The target is UPF0235 protein ENV69_02225, from a bacterium.

Target sequence: MYIENKDGEAILNIRVIPNAPFNCIKEISGDRLKIKIKAVPEDKRANMELINYLAETFNTKKNNIEIIKGLKSREKTIKIKGVNYNIILQKIKEALL

Starting minibinder sequence: HEELSEEERERLERERRRLQRQLQFYLRQVRILKRIHRAMRRILAGADPAAIAEVDQLYQAGRAILRPPLHRLGDALERLDRELAAQ

Predicted complex (target, then binder):
């Protein structure tokens, strides 16, 4: 399952596709949400770009988006704090339509 | 991977620029749509939930129209970039 409910907050299991022309939630593939992230010069900037994109997408602050697993991996686990799980789930379903 | 001739590389670079211009057109429409949505929600803050829901539905409808061409152009640019990088 690409999303888990932990105490009312969302845990996302994602796969990052780097060097895309623009940021988007692309599709569910296996147990992971595939997210395309536009090209950036450094690994630190790549994670920052992902966090910025998710914060914008979920209408929340950057510090509410935490990479809890896979900091150096394309396969990451993201915790989203301060936003109800059902809101995150709905926004992902809308992006996938 | 096989080496591209200078003519083939130049043709691919021209196609890349063309696709990029098309992509920027749609990304601009998304930015405008996002700004309109944000402004309408600010104007309607505290209004009837039905009015807010209508604004949200119109936004999602606009995004749904823009999503297929964005995805097609993105996929095409990714394929083209892979072909160019194989050099």
């Amino acid at each position: 399952m690409y999303i888990e409910n932990k105490d009312g907050e969302a845990i996302l299991n994602i796969r990052v596709i780097p060097n895309a022309p623009f940021n988007c939630i692309k599709e569910i593939s296996g147990d992971r949400l595939k997210i395309k992230i536009k090209a950036v010069p450094e690994d630190k900037r790549a994670n920052m770009e992902l966090i910025n994109y998710l914060a914008e997408t979920f209408n929340t602050k950057k510090n509410n988006i935490e990479i809890i697993k896979g900091l150096k991996s394309r396969e990451k686990t993201i915790k989203i704090k301060g936003v109800n799980y059902n809101i995150i789930l709905q926004k992902i379903k809308e992006a996938l339509l | 991977h096989e080496e591209l001739s200078e003519e083939e590389r130049e043709r691919l670079e021209r196609e890349r620029r063309r696709l990029q211009r098309q992509l920027q057109f749609y990304l601009r429409q998304v930015r405008i749509l996002k700004r309109i949505h944000r402004a309408m929600r600010r104007i309607l803050a505290g209004a009837d939930p039905a009015a807010i829901a209508e604004v949200d539905q119109l936004y999602q409808a606009g995004r749904a129209i823009l999503r297929p061409p964005l995805h097609r152009l993105g996929d095409a640019l990714e394929r083209l970039d892979r072909e160019l990088a194989a050099q």

All structures described here are computed, and every effect on binding is a prediction that has not been tested by experiment.

The first variant, L70E in the binder's second helix, ranks far lower than the starting design, which remains the incumbent. Leu70 rests against Phe22 in a target loop, whereas with glutamate the binder cannot be placed on the target with confidence. A charged carboxylate is probably a poor substitute for a leucine fitted against an aromatic ring.

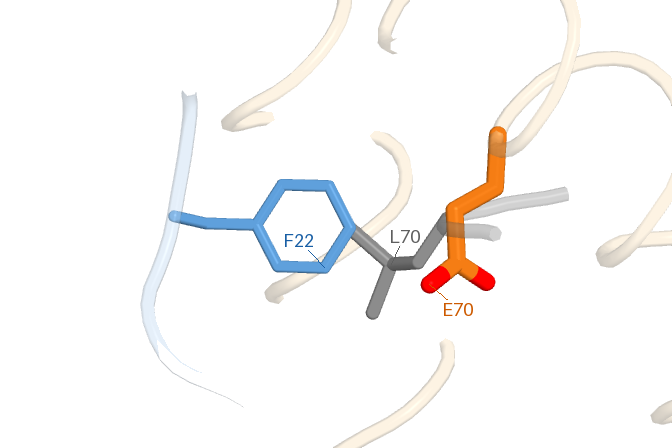
Close-up of L70E with target Phe22, showing the old side chain in gray, the new one in orange and the target residue in blue. Dashes in these pictures mark polar contacts in a single prediction; the text counts only contacts that most of the models share.

D75A, in the same helix, also ranks far lower than the incumbent. Asp75 forms salt bridges with Lys26 and Lys36, both in target strands, and the alanine variant has no reliable bound arrangement. Alanine offers neither the charge nor the reach to engage these lysines, which suggests that the ionic pairing helps hold the binder in place.

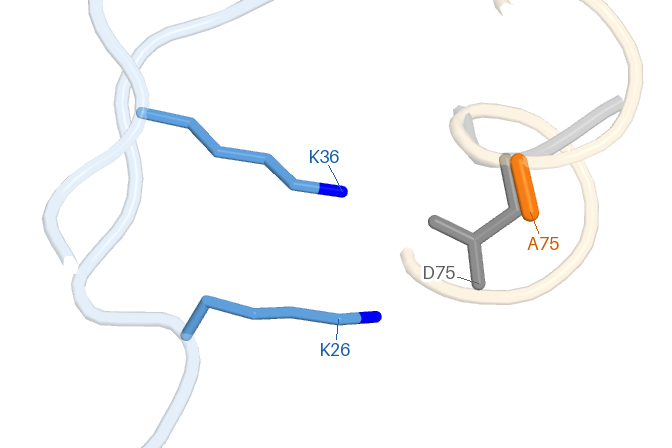
D75A with target Lys26 and Lys36, the variant superimposed on the earlier design's pose.

With Q60I, the design ranks higher and becomes the incumbent. Gln60, in the binder's second helix, lies against Glu94 of a target helix and hydrogen-bonds to it. Isoleucine gives up the hydrogen bond but keeps the packing. The bond thus appears dispensable, and a nonpolar side chain may sit better against the aliphatic part of the glutamate.

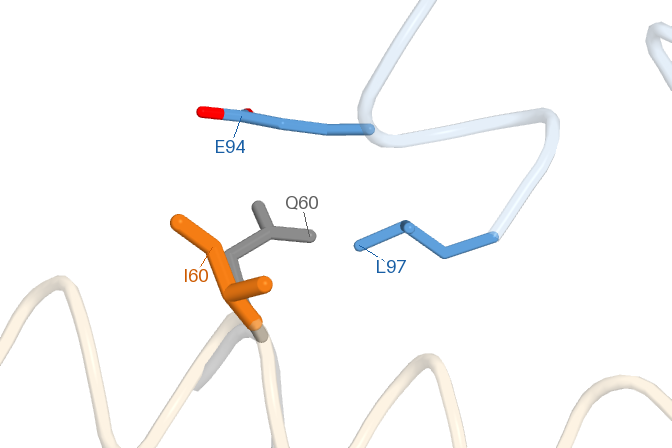
Q60I shown with target Glu94 and Leu97.

Q20M, in the first helix, leaves the ranking essentially unchanged and is not carried forward. Neither glutamine nor methionine makes a persistent contact with the target from this position, so the added hydrophobic character seems to find no partner.

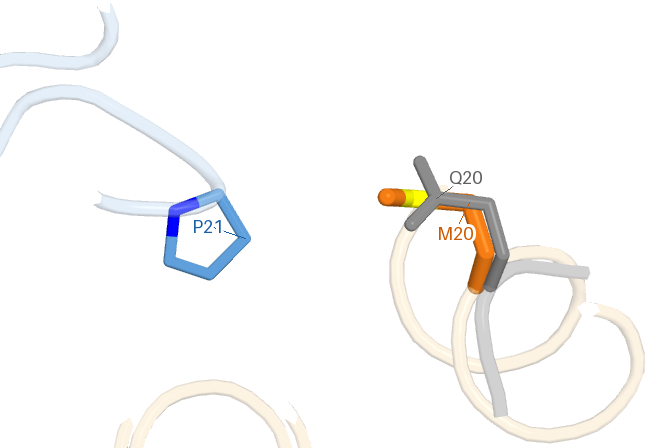
The Q20M replacement, with target Pro21 drawn.

The L77I variant ranks higher, and the new incumbent carries both Ile60 and Ile77. From the binder's second helix, leucine and isoleucine alike touch Pro21 in the target loop, so the contacts alone do not explain the gain. Moving the branch closer to the backbone may give a snugger fit against the proline ring.

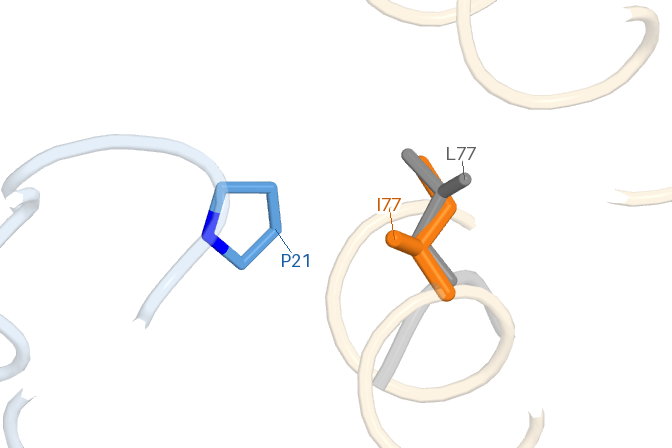
Close-up of L77I beside target Pro21.

Repeated on this incumbent, L70E again ranks far lower. Leu70 was still in contact with target Phe22, and glutamate once more leaves the complex without a dependable model. The gains at binder positions 60 and 77 evidently do not make up for the loss of this leucine.

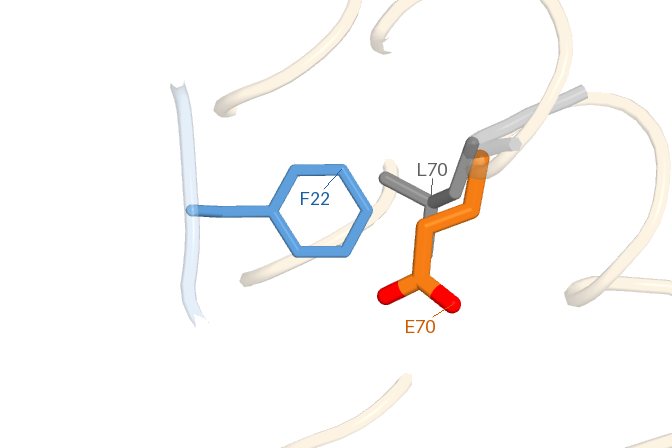
L70E and target Phe22 in close-up.

E78G ranks far below the incumbent as well. Glu78, in the second helix, lies against target Pro21 and Lys36 and forms a salt bridge with the lysine. With glycine, no convincing placement of the binder emerges. The replacement removes charge and packing surface together and may also loosen the helix, and this variant cannot separate those effects.

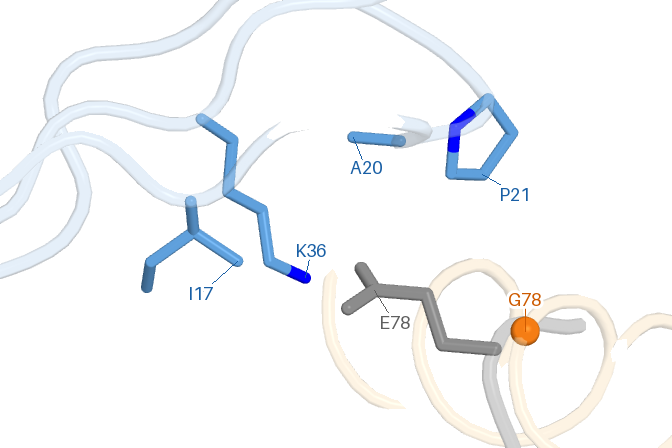
E78G among target Ile17, Ala20, Pro21 and Lys36.

The A64M variant ranks about level with the incumbent, so alanine stays. Ala64, in the second helix, has no consistent target contact at this stage, while the longer methionine reaches Leu97, the target's last residue. A new hydrophobic contact need not improve predicted binding. Here the cost of ordering a flexible side chain against a chain end may cancel the benefit.

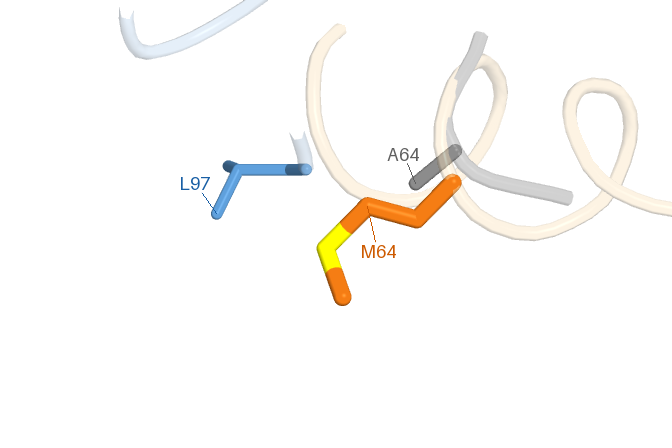
A64M drawn with target Leu97.

H71P sends the design far lower in the ranking. His71 lies along target Lys26 and makes a hydrogen bond to it, whereas the proline variant has no trustworthy binding geometry. Proline lacks the backbone amide hydrogen needed within a helix, so it probably distorts the binder's second helix right beside Leu70. The result therefore says little about the need for histidine itself.

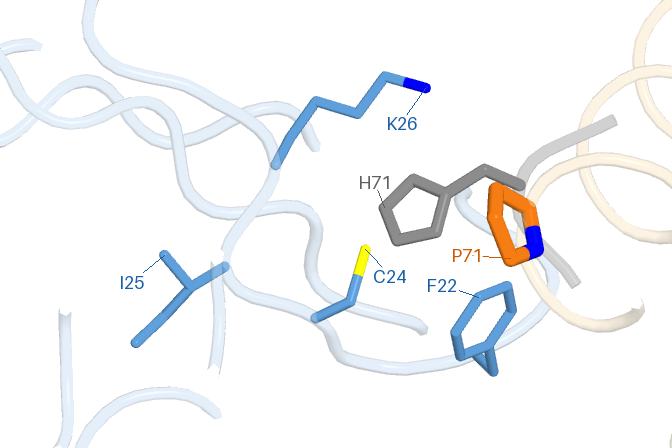
H71P with target Phe22, Cys24, Ile25 and Lys26.

L23I, in the first helix, ranks lower and is dropped. Both Leu23 and Ile23 contact target Pro21 and Phe22, but the interface changes elsewhere. Binder Lys34 loses its salt bridge to target Glu56 and binder Ile60 comes away from target Glu94, while binder Arg67 gains a hydrogen bond to the backbone of target Ile25. Branching nearer the backbone may shift how the binder sits, so an exchange that helps at position 77 does not transfer to position 23.

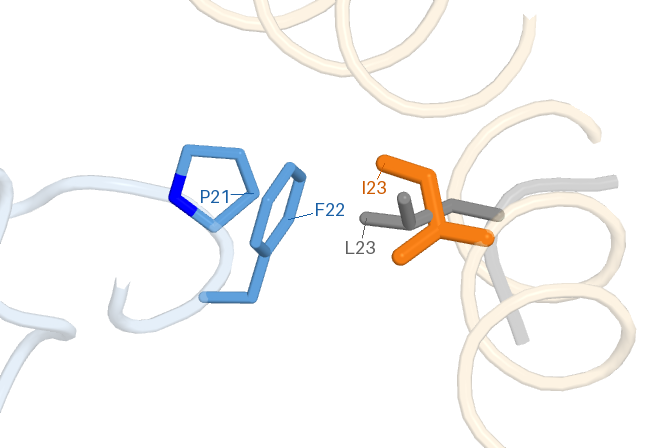
Close-up of L23I with target Pro21 and Phe22.

The conservative replacement E78D also ranks lower than the incumbent. Asp78 keeps the salt bridge to target Lys36 and the contact with target Pro21, but no longer lies against the lysine. A hydrogen bond gained between binder Arg67 and the backbone of target Leu97 does not compensate. The setback is smaller than with glycine, suggesting that aspartate does part of the job and that glutamate's extra methylene also contributes.

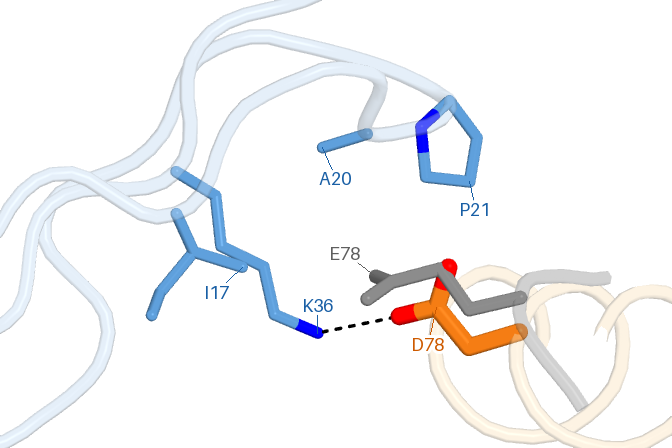
E78D shown with target Ile17, Ala20, Pro21 and Lys36.

A39R makes no appreciable difference to the ranking, and the incumbent stands. This position in the first helix has no lasting contact with the target as either alanine or arginine. It appears too remote from the interface for even a large change in size and charge to matter.

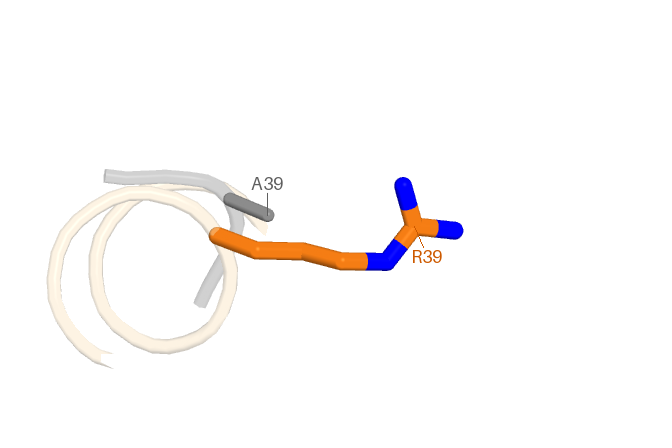
Close-up of A39R, with no target residue near enough to be drawn.

L70I ranks far lower than the incumbent. Like leucine, Ile70 touches target Phe22, yet the salt bridge from binder Lys34 to target Glu56 disappears. Binder Arg67 also loses its hydrogen bond to the backbone of target Ala95 and its contact with target Leu96. Since the two isomers share size and nonpolar character, leucine's shape is probably what seats the binder so that these other contacts can form.

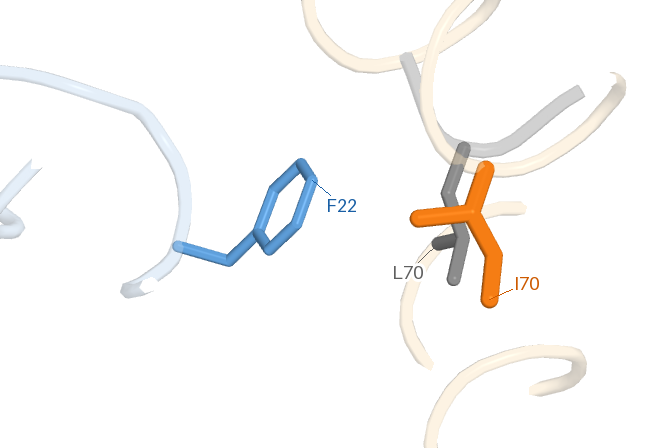
The L70I replacement next to target Phe22.

With L70Y, the design likewise ranks far lower. In place of the contact between Leu70 and target Phe22, there is no well-defined complex at all. An aromatic side chain might seem a natural partner for phenylalanine, but tyrosine's long, rigid ring may not fit the space that leucine occupies.

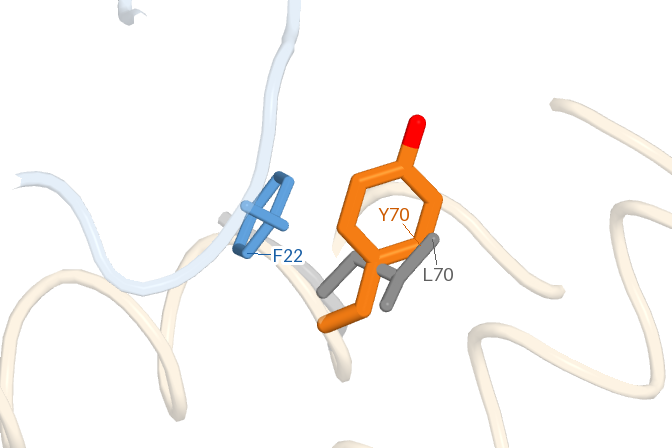
L70Y drawn with target Phe22.

L70V, too, ranks far below the incumbent. Valine preserves contact with target Phe22, and binder Arg67 gains a hydrogen bond to the backbone of target Leu97, but binder Lys34 again parts from target Glu56. Valine is shorter than leucine and, like isoleucine, branches at the beta carbon. Together, the replacements at position 70 point to a need for leucine's particular reach and shape, beyond hydrophobicity alone.

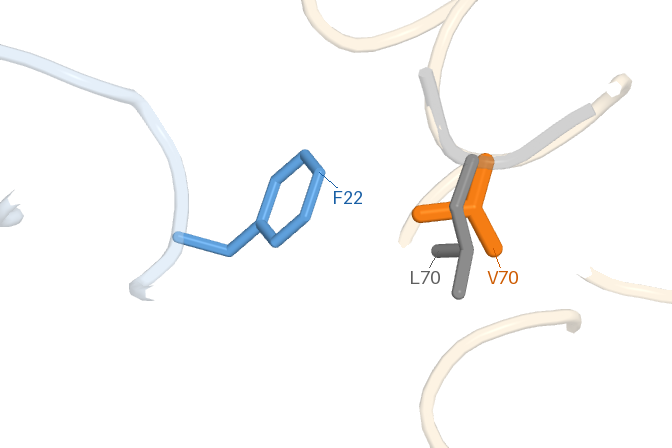
Close-up of L70V beside target Phe22.

H71M ranks higher and is carried forward. Methionine gives up histidine's hydrogen bond to target Lys26 but still lies along that residue, and it also reaches Cys24 in the target strand. Elsewhere, binder Arg67 gains a hydrogen bond to the backbone of target Ile25, while binder Glu78 loses its packing against target Lys36 but keeps the salt bridge. A flexible, nonpolar side chain plausibly covers this stretch of strand better than histidine does and, unlike proline, suits a helix.

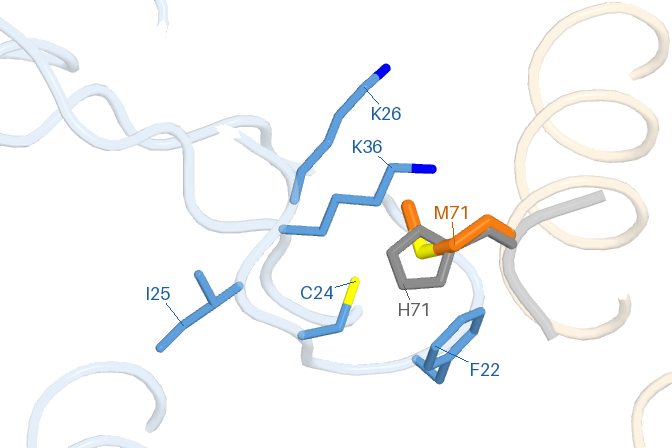
H71M with target Phe22, Cys24, Ile25, Lys26 and Lys36.

The best design overall combines Q60I, L77I and H71M. It ranks far higher than the starting design, and its interface is predicted with confidence.

Final sequence: HEELSEEERERLERERRRLQRQLQFYLRQVRILKRIHRAMRRILAGADPAAIAEVDQLYIAGRAILRPPLMRLGDAIERLDRELAAQ

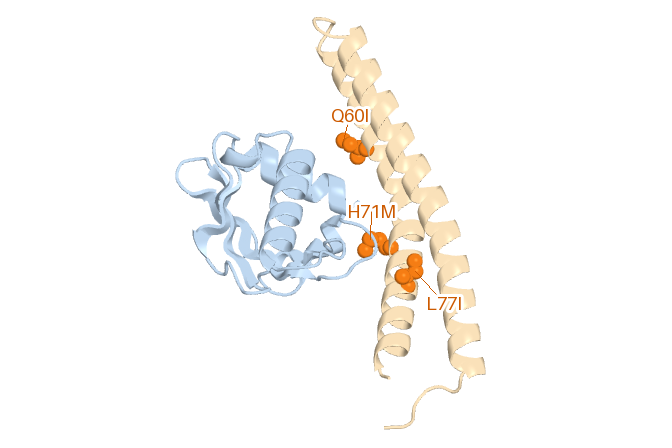
The whole final complex, with the target in pale blue, the binder in pale orange and the side chains that differ from the start as orange spheres.

For this target, the predictions favor a binder that surrounds the loop residues Pro21 and Phe22 with closely fitted aliphatic side chains. On the binder, Leu70 and Leu27 meet the phenylalanine, Ile77 meets the proline, and Leu23 touches both. Beside this patch they favor acidic binder residues, with Asp75 pairing with target Lys26 and Lys36, and a full-length glutamate at position 78 engaging target Pro21 and Lys36.

Nonpolar side chains are preferred over the original hydrogen-bonding ones at binder positions 60 and 71, with isoleucine against target Glu94 and methionine across target Cys24 and Lys26. In the final model, binder Lys34 also pairs with target Glu56, and binder Arg67 hydrogen-bonds to the target backbone at Ile25, Lys26 and Ala95. These two binder residues, like Leu27, are never varied, so their importance is inferred from contacts alone. Binder Ala64 reaches target Leu97 in that model without being enlarged, and the replacements tried at positions 20, 39 and 64 bring no predicted benefit.

The predictions argue against charged, aromatic or beta-branched substitutes for binder Leu70, isoleucine at position 23, removing the acid at position 75 or 78, shortening Glu78, and placing proline at position 71 in the helix that carries most of the interface.